# Mutating a nanobody against a DUF1285 protein

The target is a DUF1285 domain-containing protein from Thermosulfidibacter takaii, possibly just one domain of it. The binding site spans a helix, neighbouring strands and their loops, and mixes hydrophobic side chains with acidic ones.

Target sequence: MAEGYIWQLYNVVNTCLNIPAMKDYRDPKIRVTADGRWFSEYGEVTHQGVKRYFQQILDKQDEDYFLSNGKQKVKIDVNGYVFWVEAIRERPWKGKLWIWLVINDDTEEPLDPETLRILPDNSFECKIKGGKFPAKFTLSSYWQLVEHIEEKEGKFYLKIGDHPYPLEGSHD

Starting nanobody, 113 residues: QVQLVESGGGLVQPGRSLRLSCAASGYIFIFGAMAWYRQAPGKQRELVASIIAGRRTKYADSVKGRFTISRDNGKNTVYLQMNSLKPEDTAVYYCNVGLGGYWGQGTQVTVSS

Here is the predicted structure of the unmutated complex.
């Protein structure tokens, strides 16, 4: 079942979604589920290299997501998050101890604490890649981030180095 | 939707103990930080106890050594064990979950001879 699937996905990647000209771009064949799994018309995309390439060519305009290779731009259906924070690391950034995000596309970047949000299910979301994309924390990275939370005068803060950042947990 | 139900309040004599419970009903969700607050009539709400990352506890000075916050890892429940109760512990006690975002309805604790 899957032996031709990887080869077909590499053909799509190499031609950057070389979908036949008669395909309807309004009916996206590529979709991302709420739990972050990718699907194409050929079934689930399981190859990590292909998914990372899709993340590299991803574009977001308003609430719509696209894969764009410079020749074609194909709308995809995203129900949830394409990017996930899988872990955090303490590393210097601009001469200060900082929190770095380990992202599911094999990249790392510093957390922008002003973009950190507490979702209604009590999980974390932040913005990444210059604020262009939302990223959701996995359960593992959530617990890592919680280790940096402290209480002062009845309120909770995210502490990065010596600096406390207010947490915005309420959606009221 | 998260729903929090506090229980275990009541009227007790000074020096006695109560155990408060806060149970989350409905969906299981992440409990990275949980806290008990209290508010007496005419006073501001104050933090009584917190538990962060399931293990880092902190207490208001007025309750240290008398109150203990704990979490049941097998249930969506947090507890406040209140020993050696004093009249000044009289208040409505509130459970907080979600780093300040979700509150219970409160349970009355009255300590009176």
């Amino acid at each position: 079942m899957a032996e031709g699937y990887i080869w077909q996905l590499y053909n799509v990647v190499n031609t950057c979604l070389n979908i036949p000209a008669m395909k309807d771009y309004r009916d996206p064949k590529i979709r991302v589920t709420a739990d972050g799994r990718w699907f194409s018309e050929y079934g689930e995309v399981t190859h990590q290299g292909v998914k990372r390439y899709f993340q590299q060519i991803l574009d977001k305009q308003d609430e719509d997501y696209f894969l764009s290779n410079g020749k074609q731009k194909v709308k995809i259906d995203v129900n949830g998050y394409v990017f996930w924070v899988e872990a955090i690391r303490e590393r210097p950034w601009k001469g200060k101890l900082w929190i770095w995000l380990v992202i599911n596309d094999d990249t790392e970047e510093p957390l922008d604490p002003e973009t950190l949000r507490i979702l209604p299910d009590n999980s974390f979301e932040c913005k990444i890649k210059g604020g262009k994309f939302p990223a959701k924390f996995t359960l593992s990275s959530y617990w890592q981030l919680v280790e940096h939370i402290e209480e002062k005068e009845g309120k909770f803060y995210l502490k990065i180095g010596d600096h406390p950042y207010p947490l915005e947990g309420s959606h009221d | 939707q998260v729903q929090l139900v506090e229980s275990g309040g009541g009227l007790v004599q000074p020096g006695r103990s109560l155990r408060l419970s806060c149970a989350a009903s409905g969906y299981i969700f992440i409990f990275g930080a949980m806290a008990w607050y209290r508010q007496a009539p005419g006073k501001q709400r104050e933090l009584v106890a917190s538990i962060i990352a399931g293990r880092r506890t902190k207490y208001a000075d007025s309750v240290k050594g008398r109150f203990t916050i704990s979490r049941d890892n097998g249930k969506n429940t947090v507890y406040l064990q209140m020993n050696s109760l004093k009249p000044e512990d009289t208040a409505v006690y509130y459970c907080n979950v979600g780093l300040g975002g979700y509150w219970g309805q409160g349970t009355q604790v009255t300590v009176s001879s």

Residues are numbered sequentially along each chain, not by an antibody scheme. All structures and binding changes here were predicted by computation, not observed in experiments. Each design was built on and compared with the best so far, called the reference.

## Gly98 to Gln

Replacing Gly98 in CDR3 with Gln was predicted to weaken binding sharply. The glycine had only grazed the target's Ile118 and Asn122, yet the variant could not be placed reliably. The loop may need glycine's small size or flexibility.

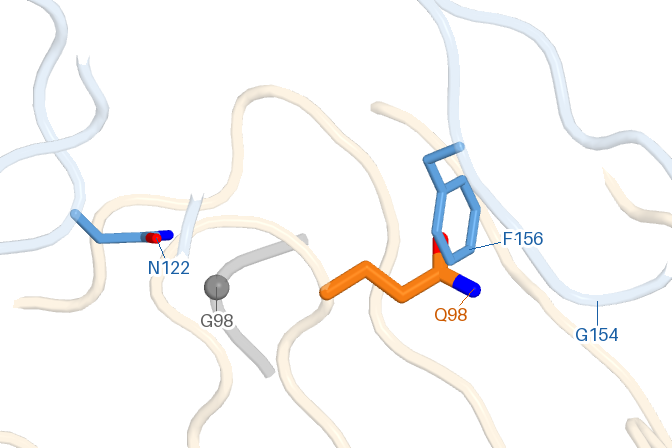
Gly98 to Gln overlaid on the reference pose near target Asn122, Gly154 and Phe156, with the old residue gray, the new orange and the target blue. These views use one predicted model apiece and draw its polar contacts as dashes; the text goes by what most predictions agree on, which may be fewer bonds.

## Phe29 to Asn and Ile52 to Leu

This pair made a poorer predicted binder. In CDR1, Phe29 had rested against the target's Asp121 and Asn122; Asn kept only the latter. In CDR2, Leu52 traded isoleucine's contacts with target Ile149, Glu150 and Phe156 for Glu151. Reduced hydrophobic packing may explain the loss, but the pose also changed, and neither mutation was tested alone.

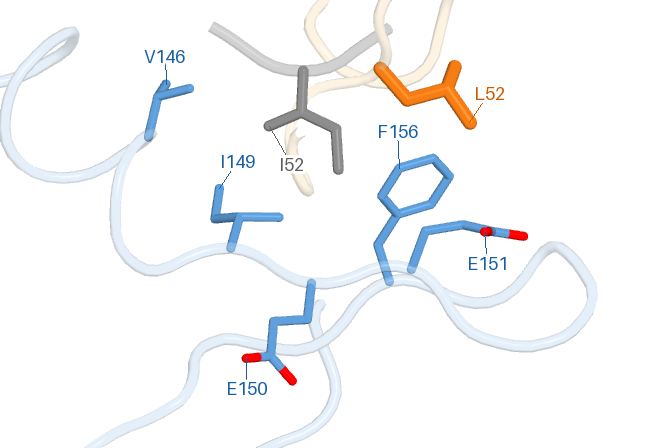
Ile52 to Leu near target Ile149, Glu150, Glu151 and Phe156.

## Arg55 to Tyr

The modelled interaction got stronger with Tyr replacing Arg55 in CDR2, and this design became the reference. Arginine had formed a salt bridge with the target's Glu147, whereas tyrosine both hydrogen-bonded to it and lay against it. The binder's Arg56 already paired with that glutamate, so a ring was plausibly more useful than another positive charge.

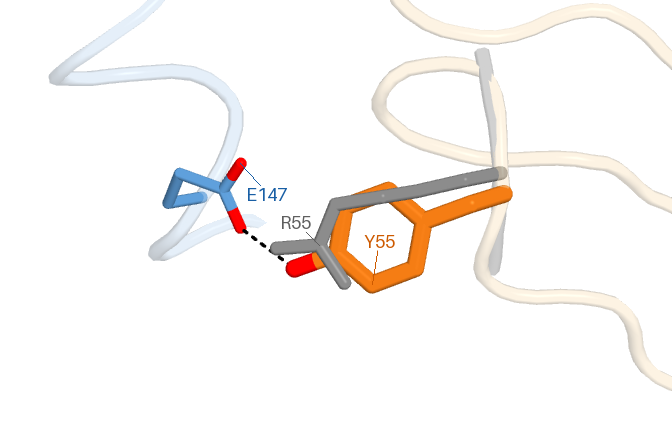
Arg55 to Tyr beside target Glu147.

## Phe31 to Leu and Lys58 to Val

Together, these mutations were expected to hurt badly. Phe31 in CDR1 had touched the target's Asn122, while Lys58 in CDR2 held target Glu151 through a salt bridge and a hydrogen bond to its backbone. Valine's side chain can provide neither, which may be partly why no dependable complex emerged.

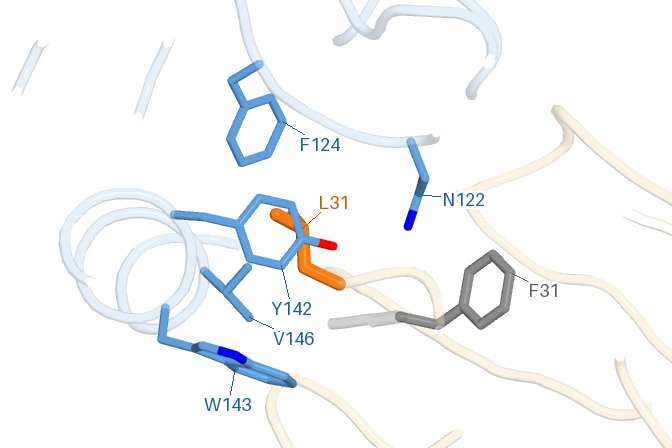
Phe31 to Leu overlaid on the reference pose near target Asn122, Tyr142 and Trp143.

## Asn96 to Gln and Gly100 to Leu

Predicted binding stayed about level with these CDR3 mutations, which were not kept. Gln96, like Asn, only brushed the target's Phe156. Leu100 reached target Ile118 and Asn122, which glycine had not, but the binder's Tyr102 lost its hydrogen bond to the backbone of target Pro120. Gains and losses may have cancelled.

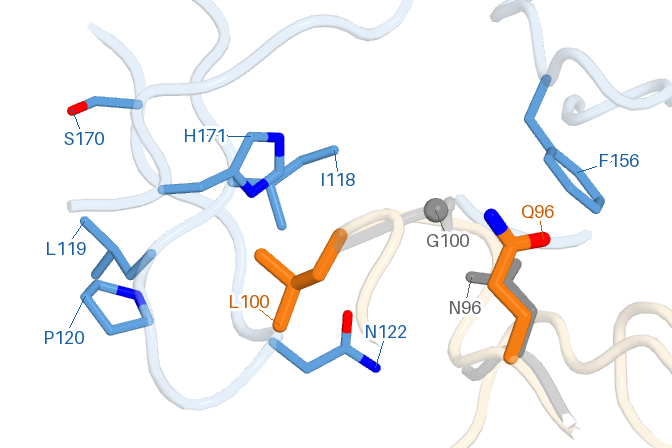
Asn96 to Gln and Gly100 to Leu near target Ile118, Pro120, Asn122 and Phe156.

## Ile52 to Tyr

With Tyr in place of Ile52, the nanobody was expected to be a much weaker binder. Isoleucine had fitted against the target's Ile149, Glu150 and Phe156, and the variant found no convincing pose. Considering the earlier leucine design too, this spot may favor isoleucine's compact, branched shape.

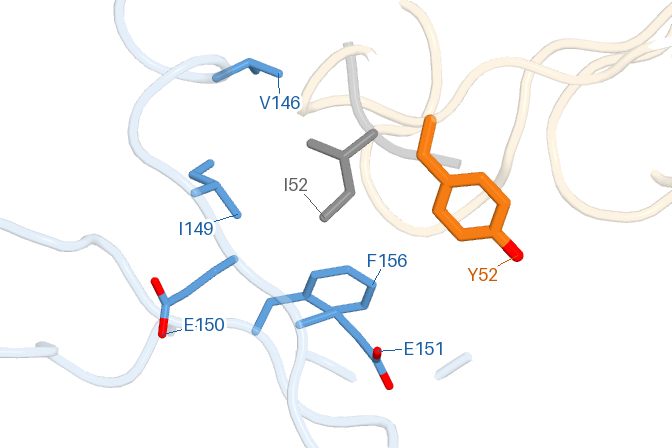
Ile52 to Tyr near target Ile149, Glu150 and Phe156.

## Ile30 to Pro and Leu99 to Lys

The modelled interaction got far weaker with this pair, leaving the pose uncertain. Ile30 in CDR1 had touched the target's Leu139 and Trp143 and hydrogen-bonded through its backbone to target Asn122. Leu99 in CDR3 had sat among target Ile118, Phe124, Ile149 and Phe156. Proline restricts the backbone and lacks an amide hydrogen, while lysine would bring charge into a greasy pocket; either could be responsible.

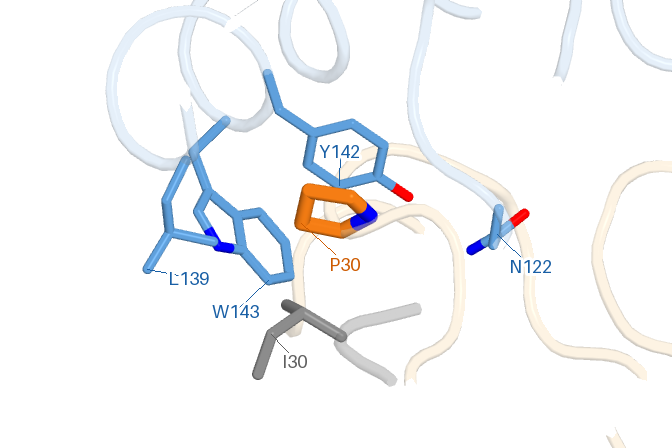
Ile30 to Pro overlaid on the reference pose near target Asn122, Leu139, Tyr142 and Trp143.

## Gly32 to Pro and Ala35 to Thr

These CDR1 mutations were predicted to weaken binding greatly. Gly32 had made a backbone hydrogen bond to the target's Tyr142, while Ala35 scarcely reached target Phe156. Proline may have distorted the loop, though without a trustworthy pose a role for threonine remained possible.

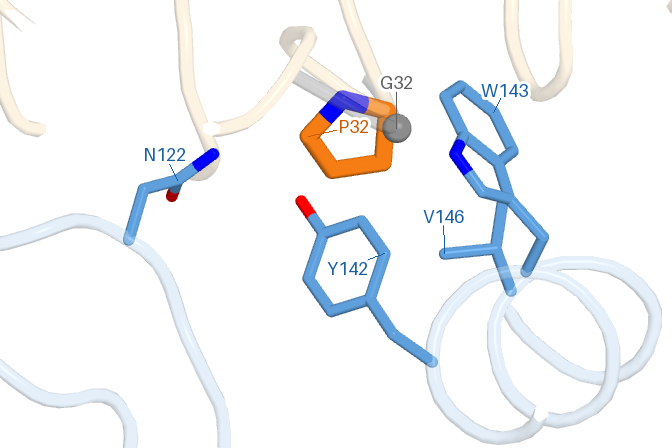
Gly32 to Pro near target Asn122, Tyr142 and Trp143.

## Phe31 to Leu and Ser50 to Ile

This design was a far poorer predicted binder, with no settled pose. Ser50 in CDR2 had lain against the target's Phe156, where isoleucine may be too bulky. Leu31 also replaced the ring touching target Asn122, and since both designs carrying it fared badly, it was equally suspect.

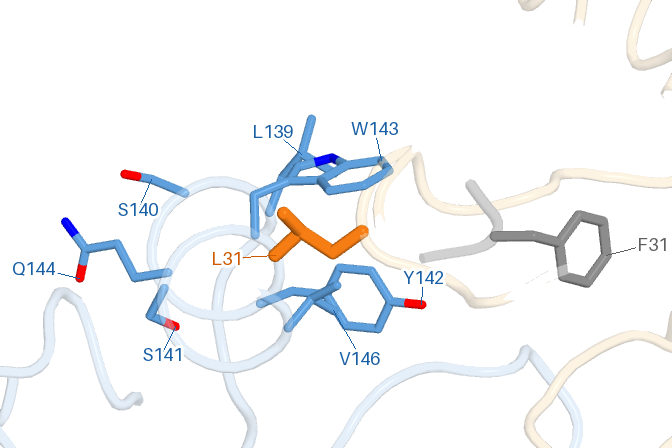
Phe31 to Leu overlaid on the reference pose near target Leu139, Tyr142 and Trp143.

## Gly32 to Phe

Swapping Gly32 for Phe was expected to hurt considerably. The backbone bond to the target's Tyr142 survived, and the ring reached target Phe124, Tyr142, Trp143, Val146, Ile149 and Phe156. However, the framework let go: binder Tyr37 lost its hydrogen bond to target Gly154, and binder Leu47 left target Glu151 and Gly154. The ring may have acted as a wedge, gaining local contacts at the expense of overall fit.

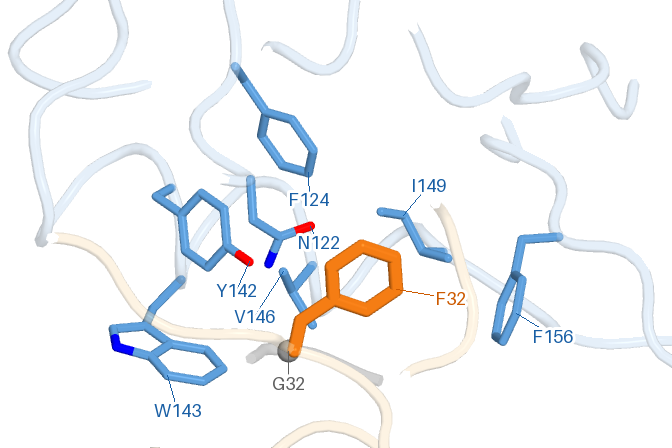
Gly32 to Phe among target Phe124, Tyr142, Trp143, Val146, Ile149 and Phe156.

## Ser50 to Asp and Lys58 to Arg

A much weaker binder was expected from this CDR2 pair, which yielded no reliable complex. Asp50 would put negative charge beside the target's Phe156, near an already acidic strand. Arg58 kept the positive charge, but perhaps not lysine's fit against target Glu151.

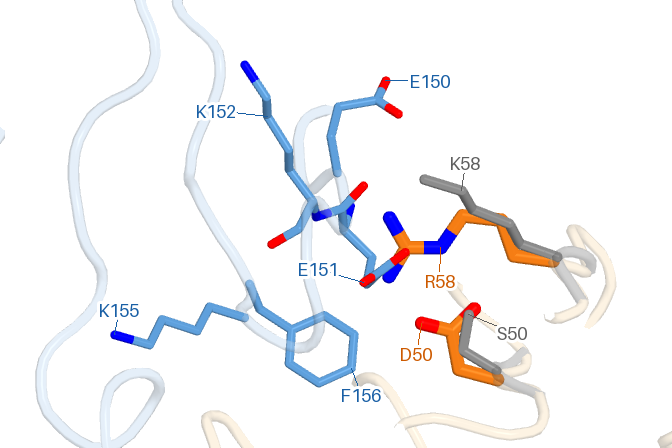
Ser50 to Asp and Lys58 to Arg overlaid on the reference pose near target Glu150, Glu151 and Phe156.

## Ile30 to Met

Changing Ile30 to Met left predicted binding essentially unchanged, so isoleucine stayed. Methionine preserved the contacts with the target's Asn122, Leu139 and Trp143, adding packing and a backbone hydrogen bond with Tyr142. Binder residues 27 to 29 also gained contacts with target Asp121 and Asn122. These additions did not explain the flat result.

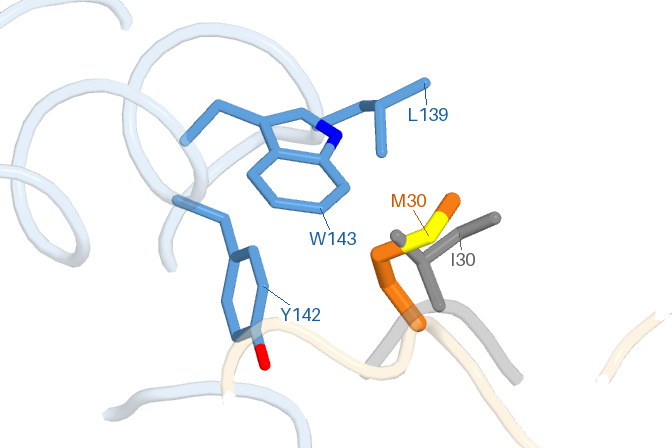
Ile30 to Met beside target Leu139, Tyr142 and Trp143.

## Ile30 to Arg and Ala53 to Leu

The modelled interaction weakened drastically with these mutations, and no credible pose remained. Arg30 would bring charge to where isoleucine had met the target's Leu139 and Trp143. Ala53 in CDR2 had only skimmed target Trp143, Val146 and Glu147, but leucine may have overfilled that gap.

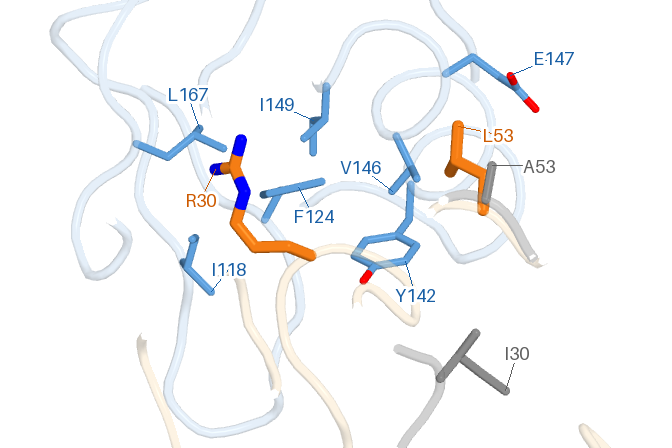
Ile30 to Arg and Ala53 to Leu overlaid on the reference pose near target Tyr142, Val146 and Glu147.

## Phe29 to Ser and Leu99 to Ala

Shrinking both side chains made a much poorer predicted binder, which could not be positioned with confidence. In the reference, Phe29 made only glancing contact with the target's Asp121, whereas Leu99 occupied the hydrophobic pocket. Leaving that pocket underfilled seemed the likelier cause, though it was not isolated.

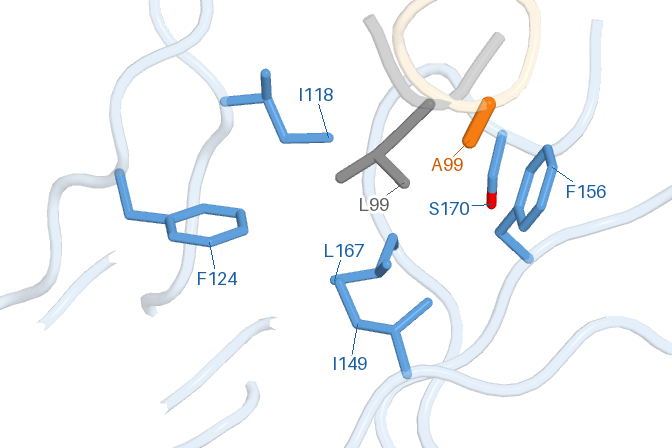
Leu99 to Ala overlaid on the reference pose near target Ile118, Phe124, Ile149 and Phe156.

## Leu99 to Met and Tyr102 to Phe

These conservative CDR3 mutations were predicted to weaken binding severely, and the pose became unreliable. Phe102 lacks the hydroxyl with which tyrosine had bonded to the backbone of the target's Pro120. Flexible methionine may also have suited the pocket less well than leucine.

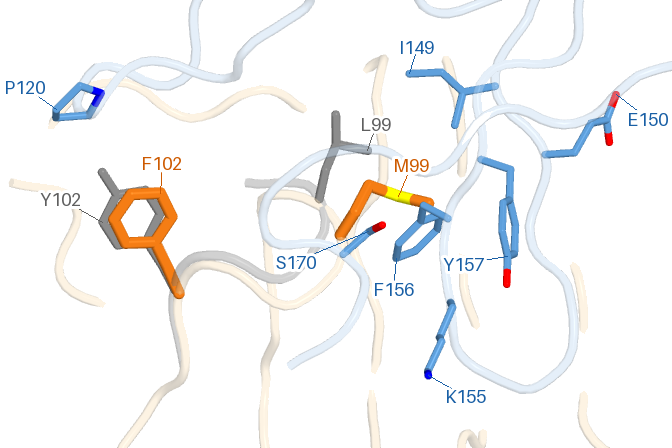
Leu99 to Met and Tyr102 to Phe overlaid on the reference pose near target Pro120, Ile149 and Phe156.

## Ile30 to Ala and Leu99 to Phe

This combination was expected to help, and it became the reference. Phe99 kept leucine's partners and also reached the target's Leu167, suggesting a better-filled pocket. Ala30 gave up target Leu139 but retained Asn122 and Trp143, and gained packing and a backbone hydrogen bond with Tyr142.

Binder residues 27 to 29 engaged target Asp121 and Asn122, much as with Met30. Meanwhile, binder Ile52 lost target Ile149, and binder Arg56 lost its bond to the backbone of target Glu147. Neither mutation could be credited alone.

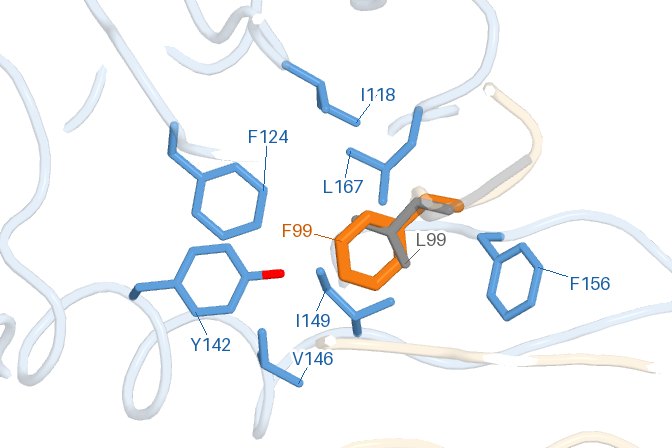
Leu99 to Phe among target Ile118, Phe124, Ile149, Phe156 and Leu167.

## Asn96 to Leu and Gly100 to Ala

With this CDR3 pair, the nanobody was expected to be a weaker binder, so the reference stood. Leu96 remained marginal to the target's Phe156. Ala100 and binder Phe99 gained backbone hydrogen bonds to target Asn122, and Phe99 also reached target Val146. The contacts did not account for the decline.

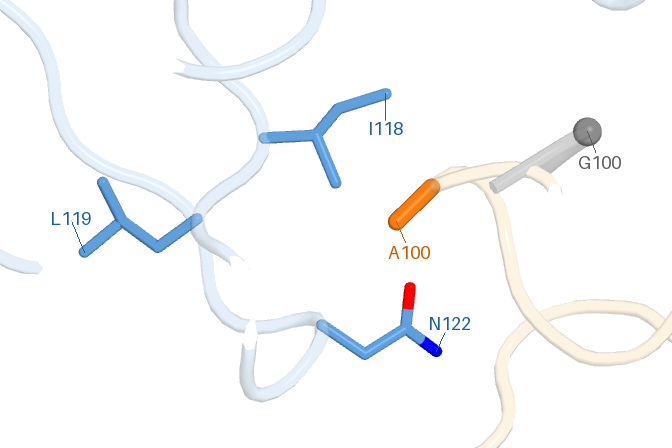
Gly100 to Ala near target Ile118, Leu119 and Asn122, with the old binder overlaid on the new pose.

## What this target wants from a binder

The best design carried Ile30 to Ala, Arg55 to Tyr and Leu99 to Phe. It was a far better predicted binder than the start, with a confidently modelled interface.

Final sequence: QVQLVESGGGLVQPGRSLRLSCAASGYIFAFGAMAWYRQAPGKQRELVASIIAGYRTKYADSVKGRFTISRDNGKNTVYLQMNSLKPEDTAVYYCNVGFGGYWGQGTQVTVSS

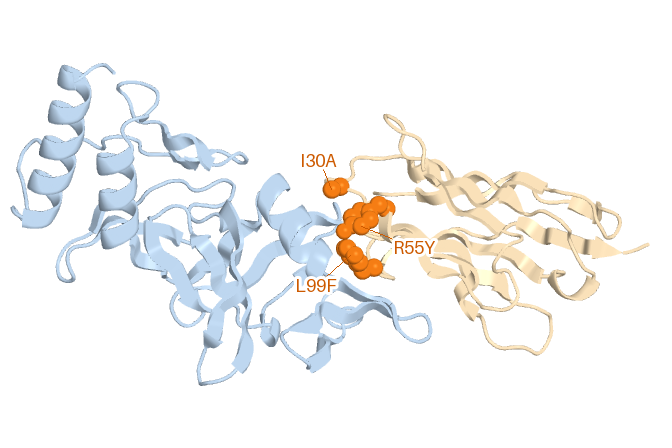
The final complex, with the target pale blue, the binder pale orange and the mutated side chains as orange spheres.

The predictions favored a large hydrophobic side chain at binder position 99, with Phe filling the pocket of target Ile118, Phe124, Ile149, Phe156 and Leu167. At the acidic edge, they favored binder Tyr55 and Arg56 against target Glu147, and binder Lys58 against target Glu151, with compact Ile52 on target Phe156.

CDR1 gripped target Asp121, Asn122 and Tyr142 largely through its backbone, with binder Phe29 adding packing and position 30 accepting nonpolar Ala, Ile or Met. The hydroxyls of binder Tyr37 and Tyr102 held the target backbone at Gly154 and Pro120.

The clearest things to avoid were bulk at binder Gly32 and Gly98, and tyrosine at position 52. Paired mutations also cautioned against proline in CDR1, charge at 30 or 99, and replacing Phe31, Ser50 or Lys58. Extra contacts alone did not guarantee better predicted binding.